# A nanobody design against an archaeal RelE/ParE family toxin

The starting design was a 121-residue nanobody set against a helix and a neighbouring strand of its target, a type II toxin-antitoxin system RelE/ParE family toxin from Candidatus Bathyarchaeota archaeon. All structures and outcomes here were predicted by a model, and none was measured.

Target sequence: MGKAKYSLAVTKRFKKSFEKLPKDVQERVYEKLILLLENPHLGIRLRGELSGLYRLRVGDYRVIYAIDKEKRLIVLLDVGHRRRIY

Starting design: QVQLVESGGGLVQAGGSLRLSCAASGFKGRIESEAWYRQAPGKEREWVAAISASRNSARYADSVKGRFTISRDNAKNTVYLQMNSLKPEDTAVYYCNVLEDINLILMLGYWGQGTQVTVSA

The predicted pose of the binder on its target:
Amino acid sequence: MGKAKYSLAVTKRFKKSFEKLPKDVQERVYEKLILLLENPHLGIRLRGELSGLYRLRVGDYRVIYAIDKEKRLIVLLDVGHRRRIY
Amino acid sequence: QVQLVESGGGLVQAGGSLRLSCAASGFKGRIESEAWYRQAPGKEREWVAAISASRNSARYADSVKGRFTISRDNAKNTVYLQMNSLKPEDTAVYYCNVLEDINLILMLGYWGQGTQVTVSA
């Protein structure tokens, strides 16, 4: 039908962290990220030190992201195992 | 411009088969992923299957493993979803998705219009 409402913006930190993930995890991350294009609030809103950011669960891994509603961007900040990333 | 054209949906009895097609054209950047998602009434859209540039990366949701097969015909620039042993719980609108990588920083997602699959008991 057409272009999704939101676009993904990939930070340098996210890219480096993502490239270290096993290939099958990388693909599972993409499957979930595509759902954010329809529902940016699919993740949990974070509190405390990371207030204003969101966390999306992908199995044992977590994606940290921000939502820029004005620019229609989902800014991918980091990804990692749940024990190593908030 | 970018076009995704889905076809192959319909009404089928449980145990039957359908083959969905998604013809893609007009992309300027690198195709990062090609996938099928589905959305049943009152539910969130969910991932069904995906195929990547790597041929080893055909992957399926647990609920469809062994019954569905995703494939690509490079000559026709078309992605297929072969759905066998259909169940009433497979009833949904099925969407093709393409994720395009523009410049390694910005990725754009595209959806087809959806094709209805209805599986009667």

Numbering runs sequentially along each chain, without an antibody scheme.

The binder's CDR3 and the framework just beyond it lay along the target's N-terminal stretch. Binder Ile105, Met107, Gly109 and Trp111 formed backbone hydrogen bonds with target Val10, Leu8, Ala4 and Gly2, respectively. Beside them, binder Tyr37, Asn97, Leu99 and Trp111 gathered around Ile34 of the target helix, while binder Glu32, Leu99 and Met107 met its Tyr30. CDR2 faced the helix's acidic Glu27 and Glu31.

Each trial edited the parent, meaning the best design up to that point.

## 1. S57D and G109D

S57D in CDR2 and G109D in CDR3 were predicted to impair binding severely. In the parent, Ser57 hydrogen-bonded to target Glu27 and Gly109 to the backbone of target Ala4, but the variant could not be placed reliably. Asp57 may have repelled Glu27, though either edit could have been responsible.

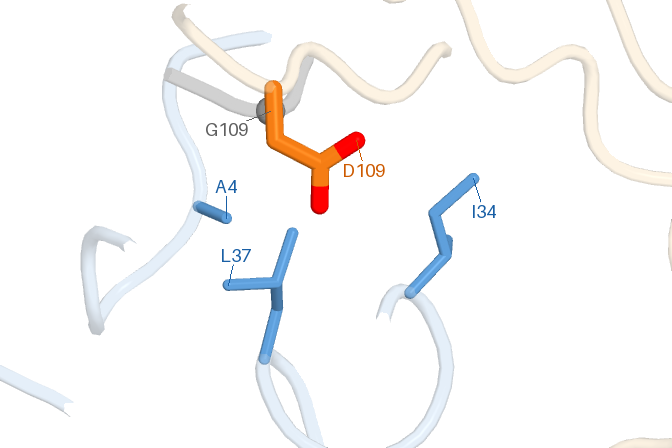
G109D overlaid on the parent's pose near target Ala4, Ile34 and Leu37, with the old side chain gray, the new one orange and target residues blue. Dashes in these pictures mark polar contacts in a single prediction; the discussion ignores those that don't recur across predictions.

## 2. R59H, N97R and L108I

Combining R59H in CDR2 with N97R and L108I in CDR3 gave a much poorer predicted binder, with no dependable pose. Arg59 had formed salt bridges with target Glu27 and Glu31, which a shorter, mostly neutral histidine would struggle to replace. Asn97 had rested on target Ile34, an awkward neighbour for arginine, and Leu108 on target Lys3. The three effects could not be separated.

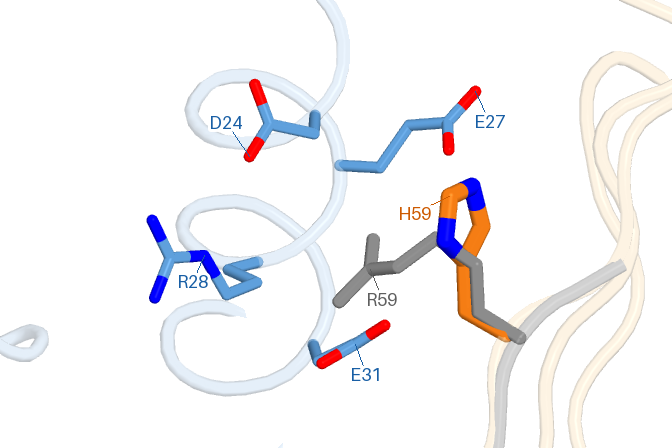
R59H overlaid on the parent's pose, with target Asp24, Glu27, Arg28 and Glu31.

## 3. S57H and R59Y

With the CDR2 edits S57H and R59Y, predicted binding was greatly reduced and the pose became uncertain. Rings replaced both the serine bonded to target Glu27 and the arginine paired with Glu27 and Glu31. Losing a positive charge opposite this acidic patch was one plausible cause.

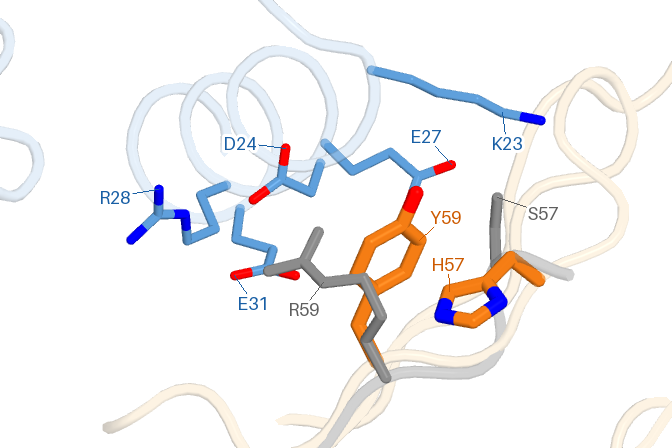
R59Y and S57H overlaid on the parent's pose, near target Glu27, Arg28 and Glu31.

## 4. G109Q

G109Q alone was expected to reduce affinity sharply. Gly109 had held CDR3 against the backbone of target Ala4, and with glutamine no convincing complex emerged. This isolated position 109 as sensitive, perhaps because a long polar side chain fitted badly where the chains ran so close.

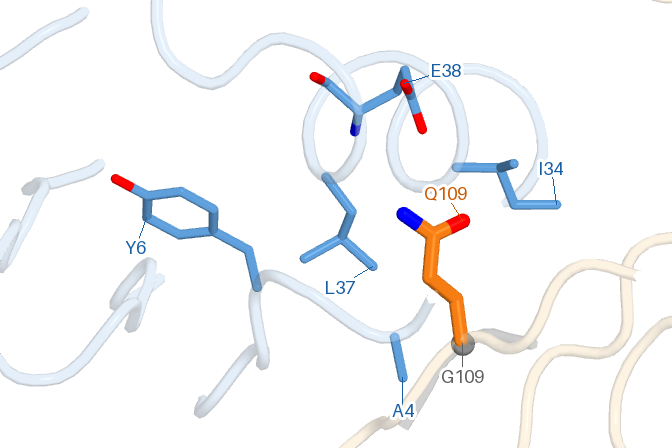
G109Q with target Ala4, Tyr6, Ile34, Leu37 and Glu38.

## 5. L99H and G109Y

The CDR3 pair L99H and G109Y was far inferior by the score, and its placement was unreliable. Histidine put a polar ring where Leu99 had covered target Tyr30 and Ile34, while tyrosine added bulk at the backbone link to target Ala4. Either could have disturbed the fit.

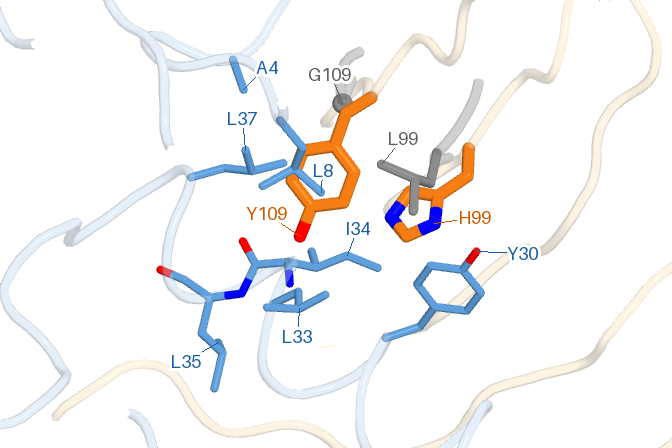
G109Y and L99H overlaid on the parent's pose, near target Ala4, Tyr30, Ile34 and Leu37.

## 6. I105H and G109P

I105H and G109P, both in CDR3, made a poorer predicted binder. His105 kept the backbone bond to target Val10. Pro109 lay against target Tyr6, Ser7 and Leu37 but lost the bond to Ala4, possibly because proline has no amide hydrogen to donate. Binder Leu108 and Tyr110 also lost their contacts at the target's N-terminus.

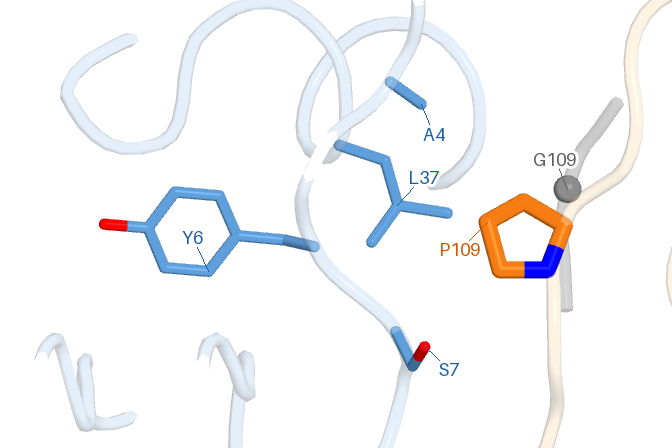
G109P with target Ala4, Tyr6, Ser7 and Leu37.

## 7. L108V

L108V in CDR3 was expected to enhance affinity greatly, and the variant became the parent. Valine leaned on target Lys3 just as leucine had, and the only addition was a like-charge approach of binder Arg55 to target Lys23. The contacts did not explain the gain. Valine's preference for extended backbone may have steadied this strand-like segment.

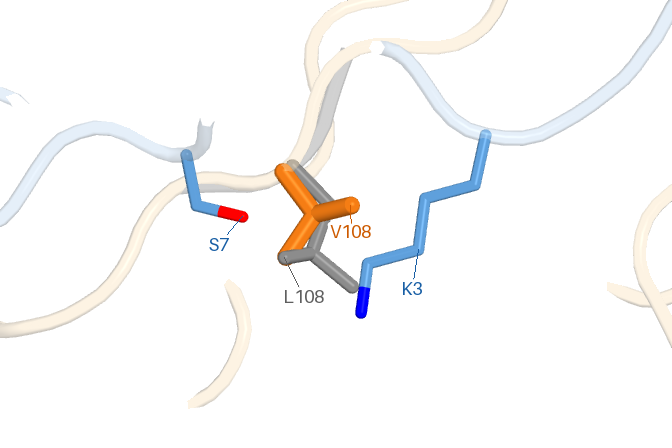
L108V with target Lys3 and Ser7.

## 8. E32D, R59Y and Y110I

E32D, R59Y and Y110I, one in each CDR, greatly reduced predicted binding and left no trustworthy pose. The edits shortened the acid that reached target Tyr30, removed the charge facing Glu27 and Glu31, and replaced the ring lying on Gly2 and Lys3. None could be blamed individually.

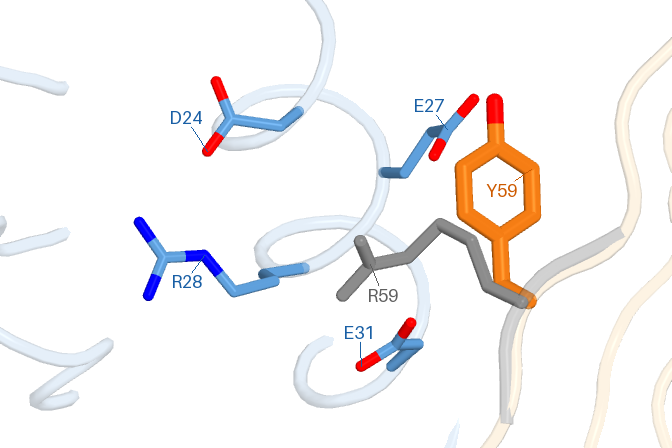
R59Y overlaid on the parent's pose, with target Asp24, Glu27, Arg28 and Glu31.

## 9. E32I, S52N and G109S

Together, E32I in CDR1, S52N in CDR2 and G109S in CDR3 were predicted to impair binding heavily. Ile32 still touched target Tyr30 but could not hydrogen-bond to it. Asn52 only grazed target Glu27, from a position that had made no steady contact. Ser109 lost the bond to target Ala4 and merely brushed Lys5, Ile34 and Leu37, while binder Val108 and Tyr110 let go of the target's N-terminus.

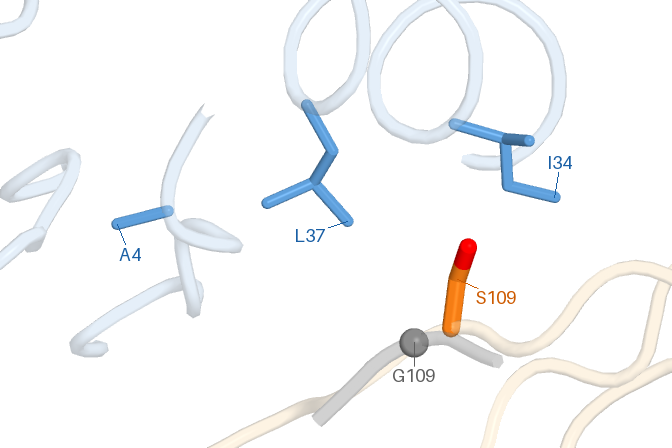
G109S with target Ala4, Ile34 and Leu37.

## 10. N97S and M107V

The CDR3 edits N97S and M107V produced a far poorer predicted binder. Ser97 still met target Ile34. Val107 kept the backbone bond and packing with target Leu8 but no longer reached Tyr30, and binder Trp111 stopped packing against target Glu38. Methionine's reach from strand to helix may have mattered, although this pair did not isolate it.

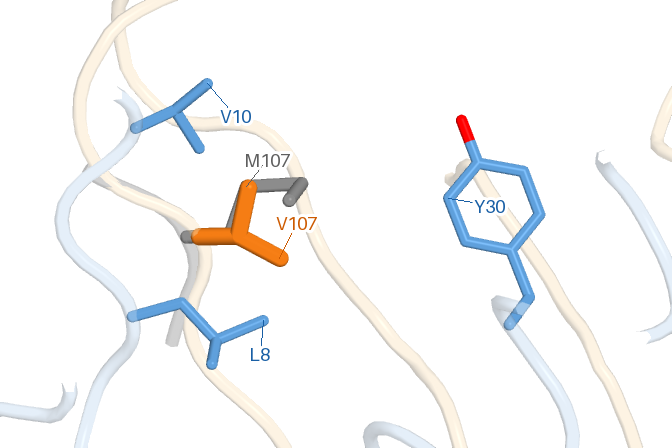
M107V with target Leu8, Val10 and Tyr30.

## 11. E32I, S33R and M107L

Predicted binding was sharply reduced by E32I and S33R in CDR1 with M107L in CDR3. Glu32 and Met107 had both engaged target Tyr30, and Ser33 had skimmed target Ile34. The variant had no reliable pose, so crowding by arginine and a poorer fit around Tyr30 remained conjectures.

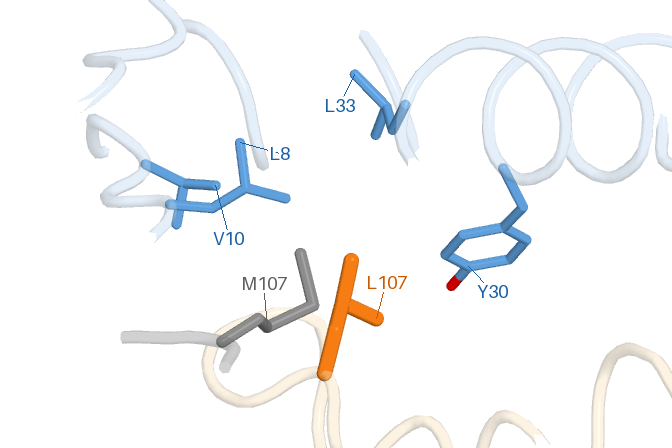
M107L with target Leu8, Val10, Tyr30 and Leu33.

## 12. R55V, L99R and Y110W

R55V in CDR2, with L99R and Y110W in CDR3, was much inferior by the score and could not be positioned with confidence. Valine could not replace Arg55's salt bridge to target Glu27, and tryptophan enlarged the ring beside target Gly2 and Lys3. Arg99 brought charge to a site lined by target Leu8, Tyr30 and Ile34, where burying it would probably be costly.

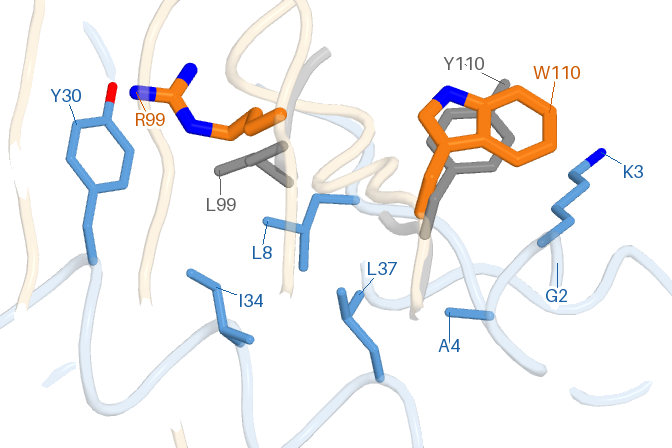
L99R and Y110W overlaid on the parent's pose, near target Gly2, Lys3, Leu8, Tyr30 and Ile34.

## 13. S33L, I105S and G109S

S33L in CDR1, with I105S and G109S in CDR3, was predicted to improve binding, and all three edits were carried forward. Where Ser33 had hardly reached target Ile34, binder Leu33 packed against target Tyr30 and Glu31. Ser105 and Ser109 preserved the backbone bonds to target Val10 and Ala4.

Binder Ala50 and Met107 gained contacts with target Glu31 and Val10, respectively, and Arg55 no longer crowded the charge of target Lys23. Against that, Glu32 lost its hydrogen bond to target Tyr30, and Arg59 its salt bridge to Glu27. Fuller packing on the helix plausibly outweighed these losses, though no edit was tested alone. G109S had also appeared in trial 9, so its value apparently depended on the accompanying edits.

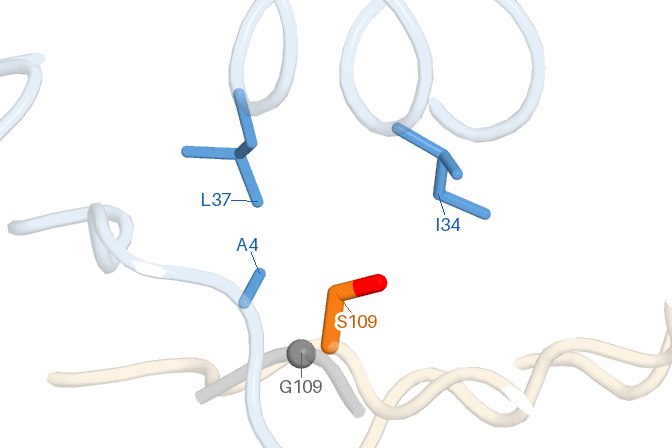
G109S beside target Ala4, Ile34 and Leu37.

## 14. D101R and L104E

The CDR3 edits D101R and L104E gave a better predicted binder, which became the parent. Asp101 had lacked a steady partner, whereas Arg101 hydrogen-bonded to target Tyr30. Leu104 had only brushed target Val10 and Lys15, whereas Glu104 formed a salt bridge with Lys15. Either new polar link may have offset Met107's lost contact with target Val10.

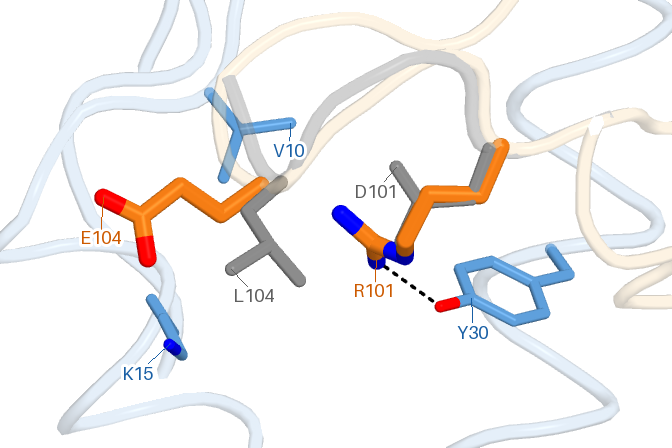
L104E and D101R with target Val10, Lys15 and Tyr30.

## 15. R59Y, L99N and M107Y

R59Y in CDR2, with L99N and M107Y in CDR3, was expected to reduce affinity greatly, and no credible pose was found. Arg59 had paired with target Glu31, Leu99 had covered Tyr30 and Ile34, and Met107 had spanned Leu8 and Tyr30. Lost charge, added polarity and added bulk were all possible causes.

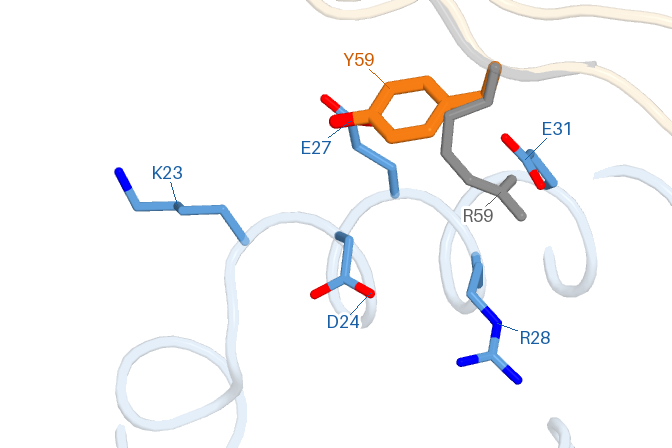
R59Y overlaid on the parent's pose, near target Lys23, Glu27, Arg28 and Glu31.

## 16. M107F

The single CDR3 edit M107F strongly reduced predicted binding. Phe107 kept the backbone bond to target Leu8 and the packing with Leu8 and Tyr30, and added Val10. Binder Glu32 even regained its hydrogen bond to target Tyr30, so the contacts did not account for the loss. The site may have suited a flexible, unbranched chain better than a rigid ring.

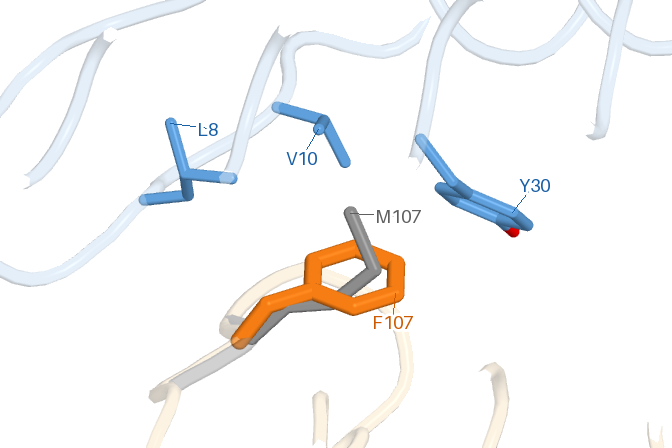
M107F with target Leu8, Val10 and Tyr30.

## 17. A50R, N97S and S109I

A50R in CDR2, with N97S and S109I in CDR3, was inferior by the score. Ala50 had simply touched target Glu31, whereas Arg50 formed salt bridges with Glu27 and Glu31. Ser109's backbone had by now been bonding to target Lys5; Ile109 bonded to Ala4 and packed against Ala4, Ile34 and Leu37. Binder Leu33 and Arg45 also gained contacts on the helix.

However, Ser97 nearly lost touch with target Ile34, and Arg59 no longer lay against target Glu27. It was unclear from the contacts why the gains fell short.

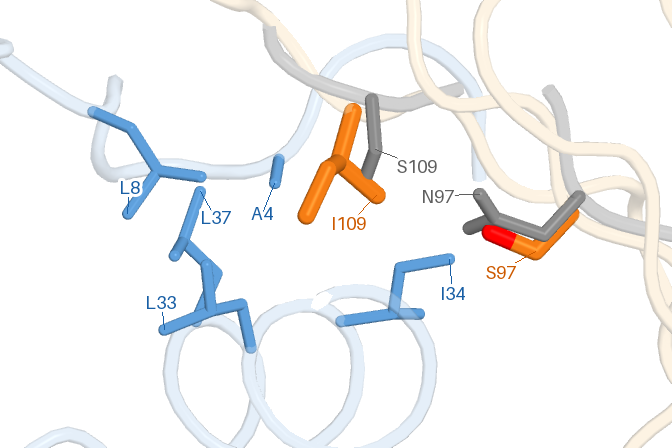
S109I and N97S with target Ala4, Leu8, Leu33, Ile34 and Leu37.

## 18. Y110G

Y110G in CDR3 was predicted to impair binding severely. Tyr110 made only glancing contact with target Lys5 in the parent, yet without it the pose became uncertain. The ring may have supported the binder's own loop, or glycine may have left the backbone too flexible.

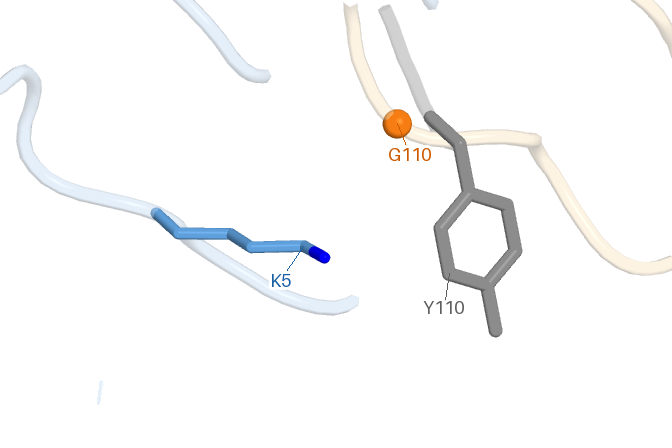
Y110G with target Lys5.

## The final design and what the target favored

The best design came from trial 14 and carried S33L, D101R, L104E, I105S, L108V and G109S. It was a far better predicted binder than the start, with a confidently modelled interface.

Final design: QVQLVESGGGLVQAGGSLRLSCAASGFKGRIELEAWYRQAPGKEREWVAAISASRNSARYADSVKGRFTISRDNAKNTVYLQMNSLKPEDTAVYYCNVLERINESLMVSYWGQGTQVTVSA

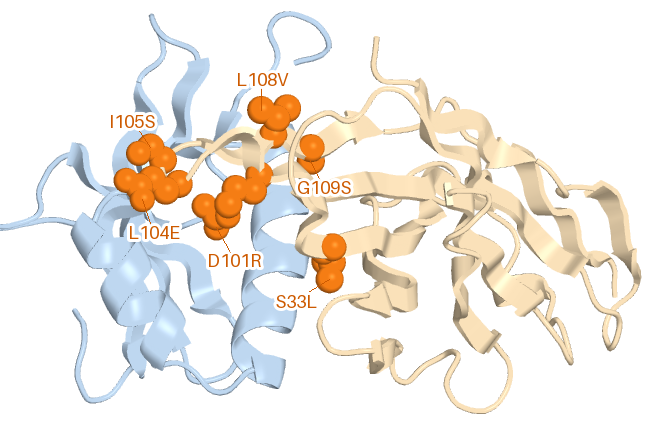
The whole final complex, with the target pale blue, the binder pale orange and side chains that differ from the start as orange spheres.

The predictions favored a CDR3 paired backbone to backbone with target Leu8 and Val10. Binder position 105 kept its bond with isoleucine, histidine or serine, whereas 107 did best with methionine reaching across to target Tyr30. Valine at 108 was the only gain traced to a single edit. Position 109 did best when small, and Tyr110 was worth keeping despite its faint contact.

On the helix, the predictions favored largely nonpolar cover over target Tyr30 and Ile34, supplied by binder Leu33, Tyr37, Leu99 and Trp111, with Glu32 and Asn97 alongside. Complementary polar groups surrounded this core: binder Arg55 and Ser57 at target Glu27, Arg59 at Glu31, Arg101 at Tyr30 and Glu104 at Lys15.

The clearest things to avoid in the binder were phenylalanine at 107, glutamine at 109 and glycine at 110, each tested alone. Variants with a polar residue at 99, or without Arg59, also fared badly, though always in combination with other edits. Extra contacts alone did not ensure better predicted binding.